# Designing a minibinder against carbon monoxide dehydrogenase subunit G

The target is carbon monoxide dehydrogenase subunit G from Pseudomonadota.

Target sequence: MELKEEIFIPASRETVYAALNDTEMLKACIPGCEELIRHSDTELEAKVVLKVGPVKARFAGKVTLNPYDPPRAFSLTGEGNGGAAGFAKGGADVVLEEVEGGTRLTYEAKADIGGKLAQLGSRLVQGTAKKLSAKFFACLAEKVSEGEAAPAA

Starting binder, the first template: SNSEEDLNITEEDLELLREIVEEAAERAGVEVEFEEDEESRRRRARSYFVIALAAIYAAGSGKKISLYFLLFILAFAYYLNQ

Computed backbone of the complex, before any changes:
Amino acid sequence: MELKEEIFIPASRETVYAALNDTEMLKACIPGCEELIRHSDTELEAKVVLKVGPVKARFAGKVTLNPYDPPRAFSLTGEGNGGAAGFAKGGADVVLEEVEGGTRLTYEAKADIGGKLAQLGSRLVQGTAKKLSAKFFACLAEKVSEGEAAPAA
Amino acid sequence: SNSEEDLNITEEDLELLREIVEEAAERAGVEVEFEEDEESRRRRARSYFVIALAAIYAAGSGKKISLYFLLFILAFAYYLNQ
Repeated sequence: MELKEEIFIPASRETVYAALNDTEMLKACIPGCEELIRHSDTELEAKVVLKVGPVKARFAGKVTLNPYDPPRAFSLTGEGNGGAAGFAKGGADVVLEEVEGGTRLTYEAKADIGGKLAQLGSRLVQGTAKKLSAKFFACLAEKVSEGEAAPAA
Repeated sequence: SNSEEDLNITEEDLELLREIVEEAAERAGVEVEFEEDEESRRRRARSYFVIALAAIYAAGSGKKISLYFLLFILAFAYYLNQ
């Protein structure tokens, strides 16, 4: 499973990158985030209530950042093993490009999903990426514009 | 366009997803509540799929969740259920 999205943010690349690493911005823009405590530049502690339709899940634990090429790029990687239910292995890569009028954020997410979950997953996510309108990125773009004047278009 | 009709989700598919969610959540120590709902089968299946992914990831990572993968899952979940 692979998802791609390009998002335009009317702010400088440095401002966008800083927002992605700002705990207050993250807490404000992560839907369902009840607590977000920074322990270091790369480790946070979070409590998030993920409510998706008729299902509500509470996640609590450490959250890790991996800023491998600031302010241009950073990645996130991870893998999980659900045993007989399946496995998930994936990551996302975020790249910020300076463009006319602001920053183009490109993110690519890949999830290698095995087992019965993989068969259903491909059927459920058809028509991907181009319609992905993440509230997080919209929130981020708005707050970034408030803190810095957008480059002229 | 709505081409999702070509990929109908059966009741058996939905039950499988629910089982996956329950197993993954138990392994991850994640508290999950299912509410009865008259939403379409496909929308319910999408919800179960997203929760299953998050729970499987949490179970395998020992609660070391990458922030941006969590954000991606959350954004994806809201997109699928808009």

Every structure here is a prediction, and every binding outcome is inferred from those predictions rather than measured.

## The binder's strand and neighboring contacts

The first variant puts histidine in place of the binder's Arg27 and glutamine in place of Val30. The pair is predicted to weaken binding greatly. In the template, Arg27 on helix 2 hydrogen-bonds to the backbone of target Asn81, while Val30, just before the strand, rests against target Phe59. The variant has no reliable pose, so its contacts are unknown. Histidine may lack arginine's reach, and polar glutamine may suit an aromatic neighbor less well.

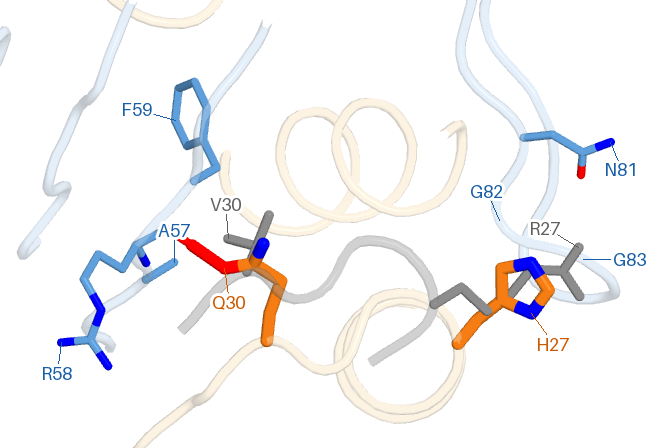
Histidine in place of Arg27 and glutamine in place of Val30 near target Phe59 and Asn81, with old side chains gray, new ones orange and target residues blue. Each close-up shows one of several predicted models, with close polar atoms joined by dashes; a bond that most other predictions lack is treated as absent in the text.

Next come tyrosine in place of Leu17, asparagine in place of Ser47, glutamate in place of Leu67 and histidine in place of Tyr79. This set is computed to be strongly unfavorable. All four original residues touch nonpolar target side chains, with Leu67 against the target's Leu26, Val63 and Leu65. Burying a charge there is a plausible cost, though no dependable complex emerges to show it.

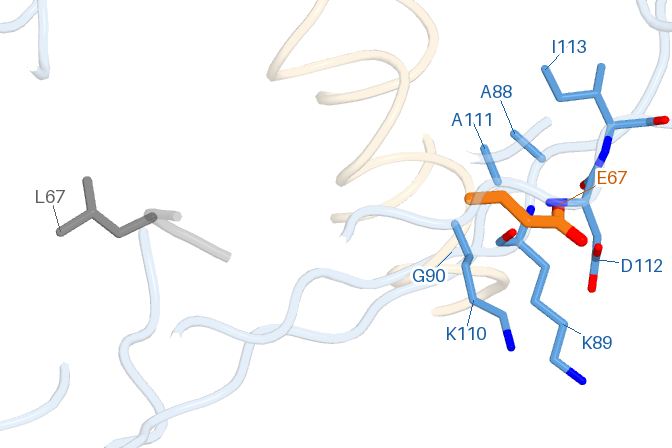
Glutamate in place of Leu67, overlaid on the template's pose, with target Ala88, Lys89 and Ala111.

With asparagine in place of Glu31 and phenylalanine in place of Val32, binding is predicted to weaken sharply. The template's strand pairs backbone to backbone with target Arg58 through Glu31, and Val32 meets target Ala57. A bulky ring might disturb that pairing, but the variant's placement is too uncertain to tell.

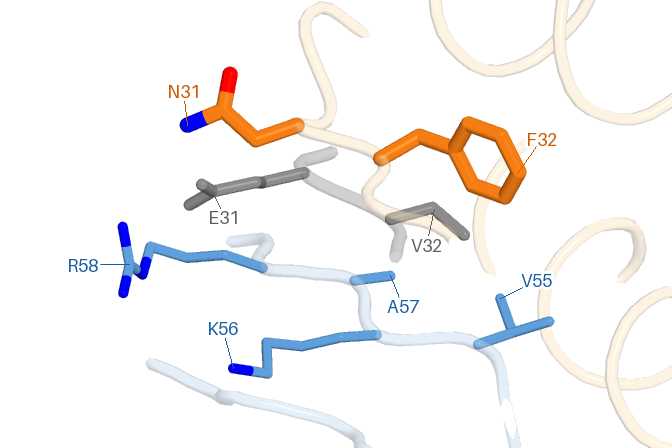
Asparagine in place of Glu31 and phenylalanine in place of Val32, beside target Val55 through Arg58.

Lysine in place of Gly60, together with phenylalanine in place of Tyr68, is computed to be highly unfavorable. Gly60 only grazes target residues 79 to 81, whereas Tyr68 lies among nonpolar side chains and hydrogen-bonds to the backbone of target Leu20. No trustworthy pose results. Loss of the tyrosine hydroxyl or crowding by lysine could each be responsible.

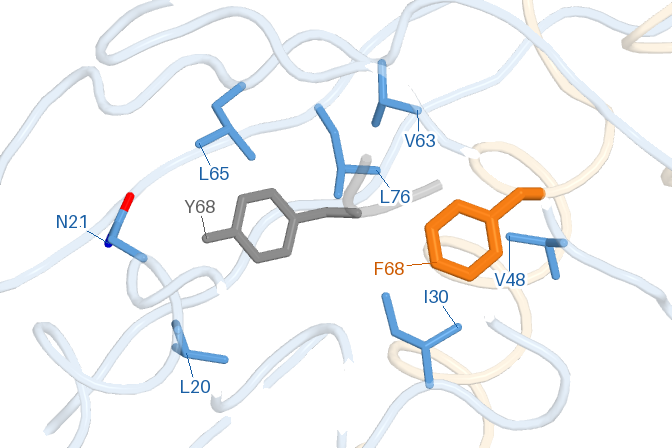
Phenylalanine in place of Tyr68, overlaid on the template's pose, with target Leu20, Leu65 and Leu76.

## Helices 3 and 4 and the loop between them

Another variant has alanine in place of Ser47, methionine in place of Tyr57, isoleucine in place of Leu67 and histidine in place of Leu74. It is predicted to strengthen binding and becomes the template.

On helix 3, Ala47 still touches target Val52 but gives up serine's hydrogen bond. Met57 keeps target Gly78 and exchanges target Glu79 for Ala88 and Lys89, perhaps because a flexible chain follows this surface better than a ring. On helix 4, Ile67 retains target Val63 and gains Ile30, while losing the target's Leu26, Leu65 and backbone pairing with Thr64. His74 keeps target Leu50 and adds a hydrogen bond to the backbone of target Pro31. The binder's unchanged Tyr68 also gains contacts with target Val94 and Tyr107. No single replacement can be given the credit.

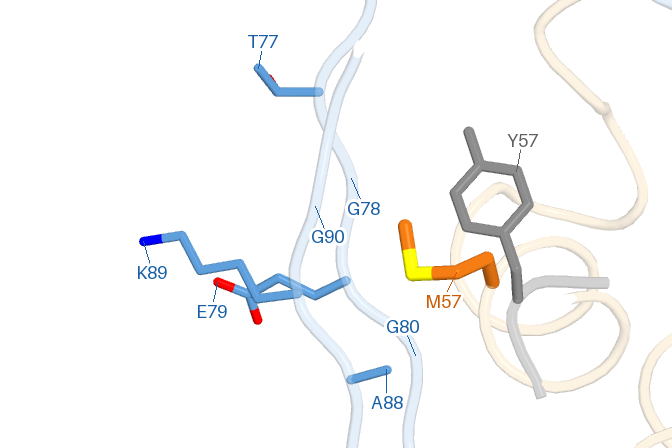
Methionine in place of Tyr57, near target Gly78, Glu79, Ala88 and Lys89.

On this template, arginine in place of Leu16 and leucine in place of Arg46 are computed to be unfavorable. Arg16 keeps target Leu120 but loses target Lys116, whose like charge may repel it. Leu46 still lies against target Leu124, but its hydrocarbon side chain cannot reproduce arginine's hydrogen bond to that residue's backbone.

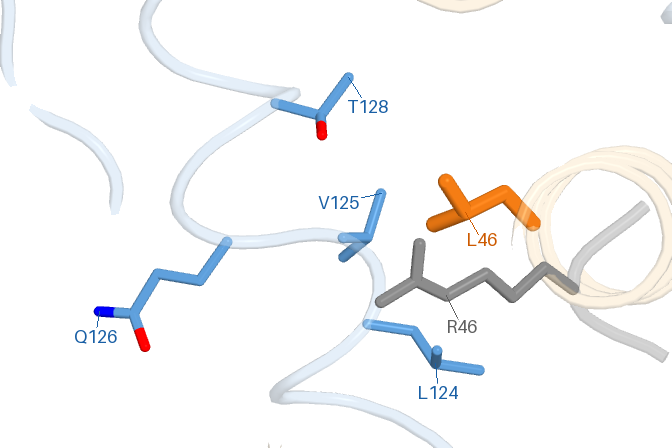
Leucine in place of Arg46, beside target Leu124, Val125 and Thr128.

Combining leucine in place of Arg46 with aspartate in place of Ile65 is predicted to weaken binding. The hydrogen bond to target Leu124 again disappears. In the binder's loop, Ile65 contacts target Phe59 and pairs with the backbone of target Lys62, while Asp65 maintains neither. A side-chain replacement can thus cost a backbone interaction, possibly by changing how the loop sits.

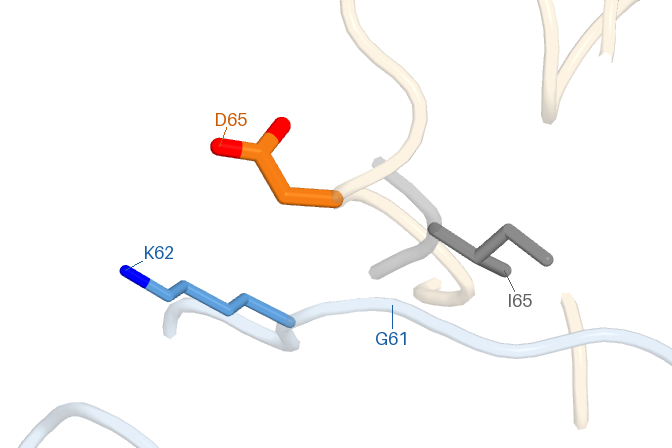
Aspartate in place of Ile65 near target Gly61 and Lys62, with the old binder overlaid on the new pose.

The next variant carries serine in place of Ala47, glycine in place of Ile65, leucine in place of Ile67 and alanine in place of His74. Its computed effect is very unfavorable. Two replacements restore starting residues, and the other two strip away side chains that meet target Phe59 and Pro31. Glycine may also loosen the loop, although the complex is too uncertain to confirm this.

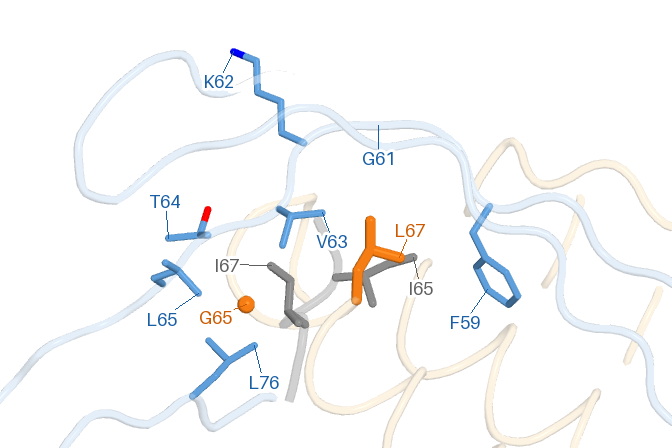
Leucine in place of Ile67 and glycine in place of Ile65, overlaid on the template's pose, with target Phe59, Lys62 and Val63.

Consider methionine in place of Glu35, glutamate in place of Ala47, valine in place of Ile65 and tyrosine in place of Leu70. Together they are predicted to weaken binding severely, and the binder cannot be placed reliably. Methionine cannot keep Glu35's salt bridge to target Lys51. Charge beside target Val52, a shorter side chain at target Phe59 and extra bulk at target Val48 may add to the cost.

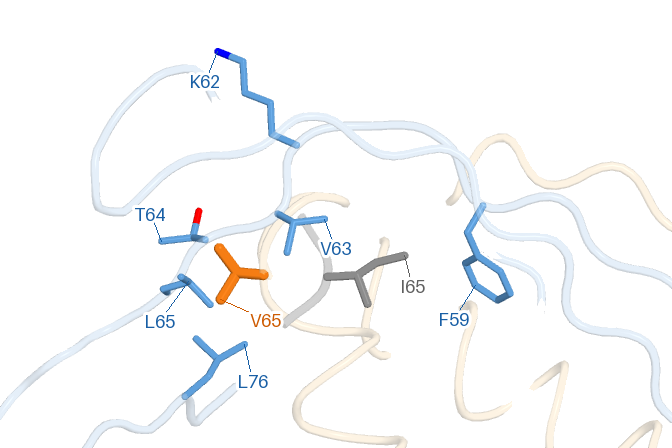
Valine in place of Ile65, overlaid on the template's pose, with target Phe59 and Lys62.

## Contacts with the target's loops and helices

Tyrosine in place of each of Asp13, Arg27 and Asp37, plus histidine in place of Ile56, is computed to be strongly unfavorable. In the template, Asp13 forms a salt bridge with target Arg123, Asp37 touches target Pro54, and Arg27 and Ile56 both meet target Asn81. Four rings may fit these sites poorly, and tyrosine cannot supply the charge pair. There is no credible pose from which to separate these effects.

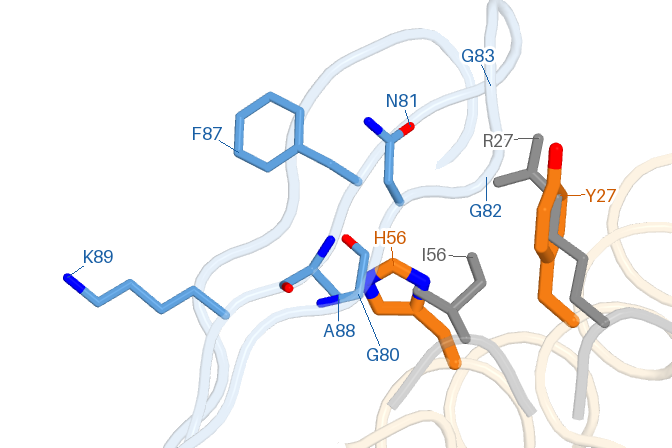
Histidine in place of Ile56 and tyrosine in place of Arg27, overlaid on the template's pose, with target Gly80, Asn81 and Gly82.

A variant with tryptophan in place of both Glu33 and Arg46, asparagine in place of Ile56 and glycine in place of Ser61 is predicted to weaken binding. Trp33 preserves strand pairing and spreads over target Lys56, Ala57 and Arg58. However, Trp46 loses the hydrogen bond to target Leu124, and Asn56 only brushes target residues 80 to 82, which isoleucine covers. Binder position 61 stays marginal. The added packing apparently fails to offset the losses.

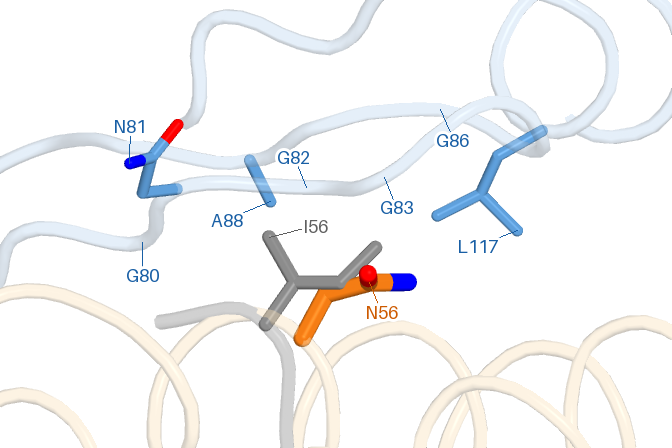
Asparagine in place of Ile56, near target Gly80, Asn81, Gly82 and Leu117.

Now take glycine in place of Asn8, glutamate in place of Arg46, serine in place of Ala47 and leucine in place of Ile67. The combination is computed to be unfavorable. Ser47 recovers its hydrogen bond to target Val52, but Gly8 and Glu46 lose those to target Arg123 and Leu124. Leu67 leaves target Ile30 and scarcely reaches Val63. Isoleucine's branching may fit better here, though the whole pose shifts, which blurs any local explanation.

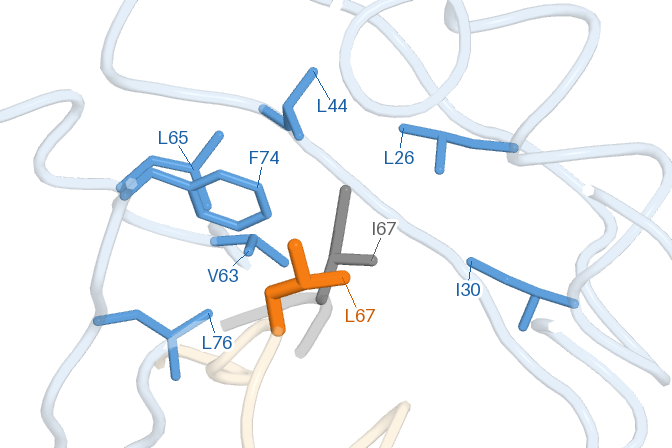
Leucine in place of Ile67, with target Leu26, Ile30 and Val63.

Binding is predicted to weaken with glutamate in place of Arg46 and arginine in place of Tyr79. Glu46 touches target Leu124 without hydrogen-bonding to it. Arg79 finds no lasting partner, whereas tyrosine lies on target Leu132, a surface likely better suited to a ring than a charge. Farther away, the binder's Tyr68 loses its contacts with target Leu65, Val94 and Tyr107.

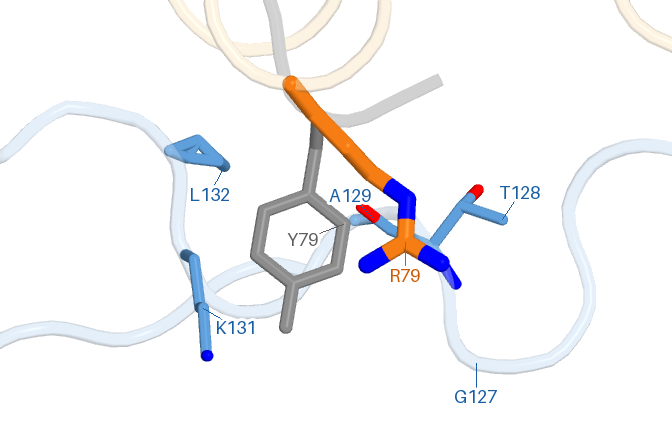
Arginine in place of Tyr79, near target Thr128, Ala129 and Leu132.

## The nonpolar core and its rim

Valine in place of Ile51 and asparagine in place of Ser66 are predicted to strengthen binding greatly, and this variant becomes the template. The smaller Val51 keeps target Val52 and Val55 but releases Leu50 and Ala57. Asn66 touches target Leu76, just as serine does. Elsewhere, the binder's Lys64 gains a salt bridge to target Glu45, and its Leu53 reaches target Met1. Contacts at the replaced positions do not explain so large a gain. The pair may let neighboring residues settle more comfortably.

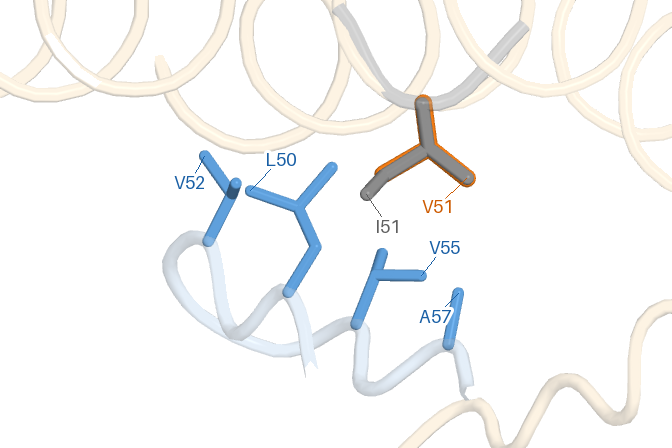
Valine in place of Ile51, with target Leu50, Val52, Val55 and Ala57.

The following variant has aspartate in place of Glu31, histidine in place of Glu35 and arginine in place of both Ile67 and Tyr79. It is computed to be highly unfavorable. Backbone pairing survives at binder positions 31 and 35, but the shorter Asp31 loses a salt bridge to target Arg58. Arg67 only skims target Ile30 and Val63 and no longer pairs with target Lys62, while Arg79 has no stable contact. Both arginines appear ill matched to sites that offer nonpolar packing.

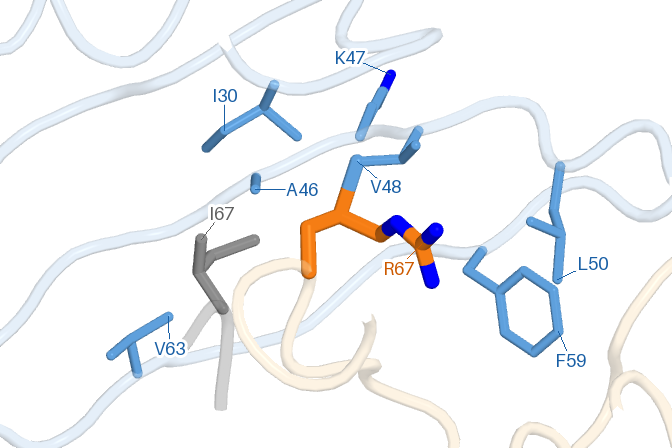
Arginine in place of Ile67, with target Ile30, Val48, Phe59 and Val63.

With tyrosine in place of Phe49, glutamate in place of Leu53 and phenylalanine in place of both Tyr68 and Tyr79, predicted binding weakens drastically. The template's Phe49 and Leu53 share a nonpolar patch around target Ile113, while Tyr68 and Tyr79 hydrogen-bond to the backbones of target Leu20 and Ala129. The variant lacks a reliable pose, but it plausibly adds polar groups where they have no partners and removes them where they do.

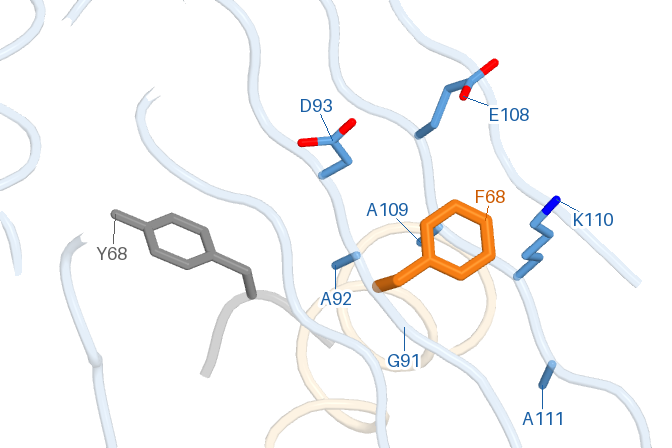
Phenylalanine in place of Tyr68, overlaid on the template's pose, with target Gly91, Ala92 and Ala109.

Glutamine in place of Leu53, lysine in place of Ile65 and phenylalanine in place of both Leu71 and Tyr79 are computed to be very unfavorable. Gln53 loosens from target Met1, Ala111 and Ile113, and Lys65 loses isoleucine's packing and backbone pairing. Phe71 keeps target Phe136 but not Phe137. Phe79 still rests on target Thr128 and Leu132, yet has no hydroxyl to bond with target Ala129. All four positions give something up, so the cost may be shared.

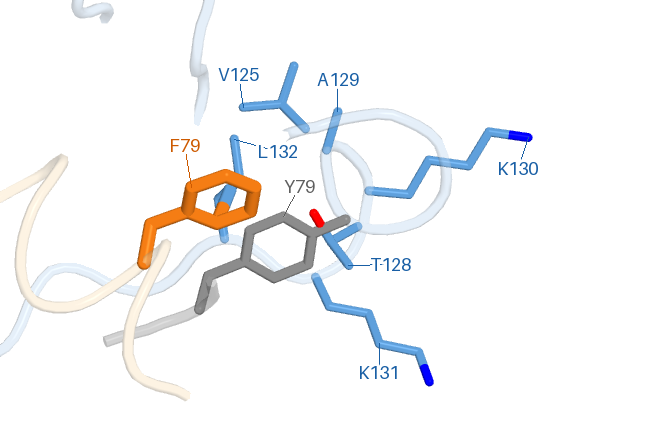
Phenylalanine in place of Tyr79, beside target Thr128, Ala129, Lys130 and Leu132.

Another set places arginine in place of Glu33, leucine in place of Ala58, lysine in place of Ser61 and tyrosine in place of Phe76. It is predicted to weaken binding greatly. Local contacts explain little: the first three positions behave much as before, and Tyr76 trades target Leu132 for Ala129 while adding a hydrogen bond to the backbone of target Glu2. The binder's Lys64 does lose its salt bridge to target Glu45, which may contribute.

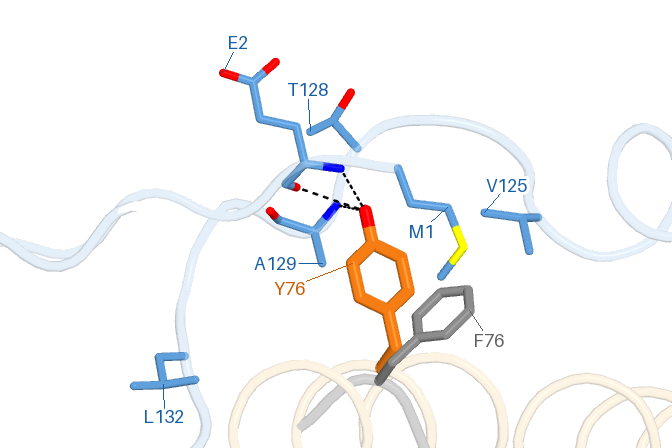
Tyrosine in place of Phe76, with target Met1, Glu2, Val125 and Ala129.

Phenylalanine in place of both Leu17 and Leu71, glutamine in place of Glu33 and leucine in place of Phe69 make a variant computed to be unfavorable. Phe17 adds target Leu124, and Gln33 preserves strand pairing. Leu69, however, leaves the target's Gly90, Gly91 and Ala111 for Leu76, and Phe71 again loses target Phe137. The binder's Arg46 also loses its hydrogen bond. A flat ring at position 69 may cover the target's glycine-rich strand better than leucine can.

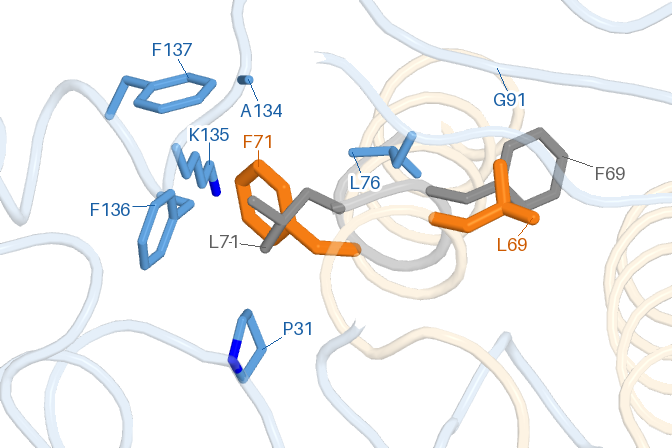
Phenylalanine in place of Leu71 and leucine in place of Phe69, with target Leu76, Gly91, Phe136 and Phe137.

## The interface as a whole

The best design is the template that introduces Val51 and Asn66 while retaining Ala47, Met57, Ile67 and His74. It is predicted to bind far more strongly than the starting binder.

Final sequence: SNSEEDLNITEEDLELLREIVEEAAERAGVEVEFEEDEESRRRRARAYFVVALAAIMAAGSGKKINIYFLLFIHAFAYYLNQ

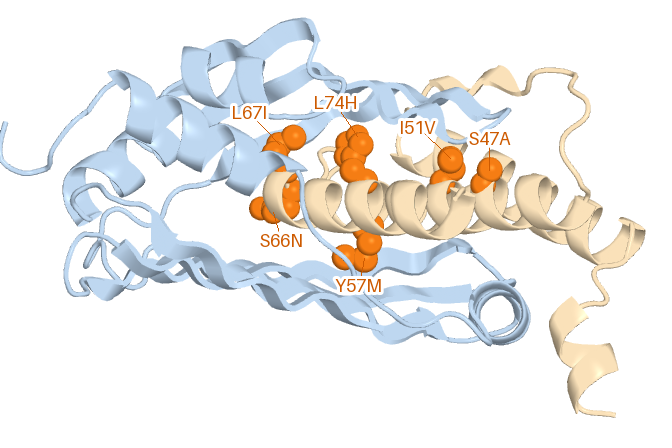
The final complex, with the target pale blue, the binder pale orange and side chains that differ from the start as orange spheres.

The predictions favor a largely nonpolar core on binder helices 3 and 4, although every variant combines replacements, so individual preferences remain inferences. On helix 3, this means Phe49 and Leu53 around target Ile113, compact Ala47 and Val51 at target Val52, and Ile56 and Met57 near target Ala88. On helix 4, it means Ile67 against target Ile30 and Val63, Phe69 over target Gly90 and Gly91, Leu71 against target Phe136 and Phe137, and His74 at target Pro31. The connecting loop favors Ile65 on target Phe59, followed by the binder's Asn66.

The favored polar groups have specific partners. The binder's Arg46, Tyr68 and Tyr79 hydrogen-bond to the target backbone, while its Asp13, Glu31 and Lys64 pair with target Arg123, Arg58 and Glu45. Binder residues 31 to 35 run backbone to backbone along target residues 54 to 58. The predictions disfavor variants that put charge at binder positions 53, 65, 67 or 79, remove the hydroxyls of Tyr68 and Tyr79, or gain bulk and new contacts at the expense of those hydrogen bonds and salt bridges.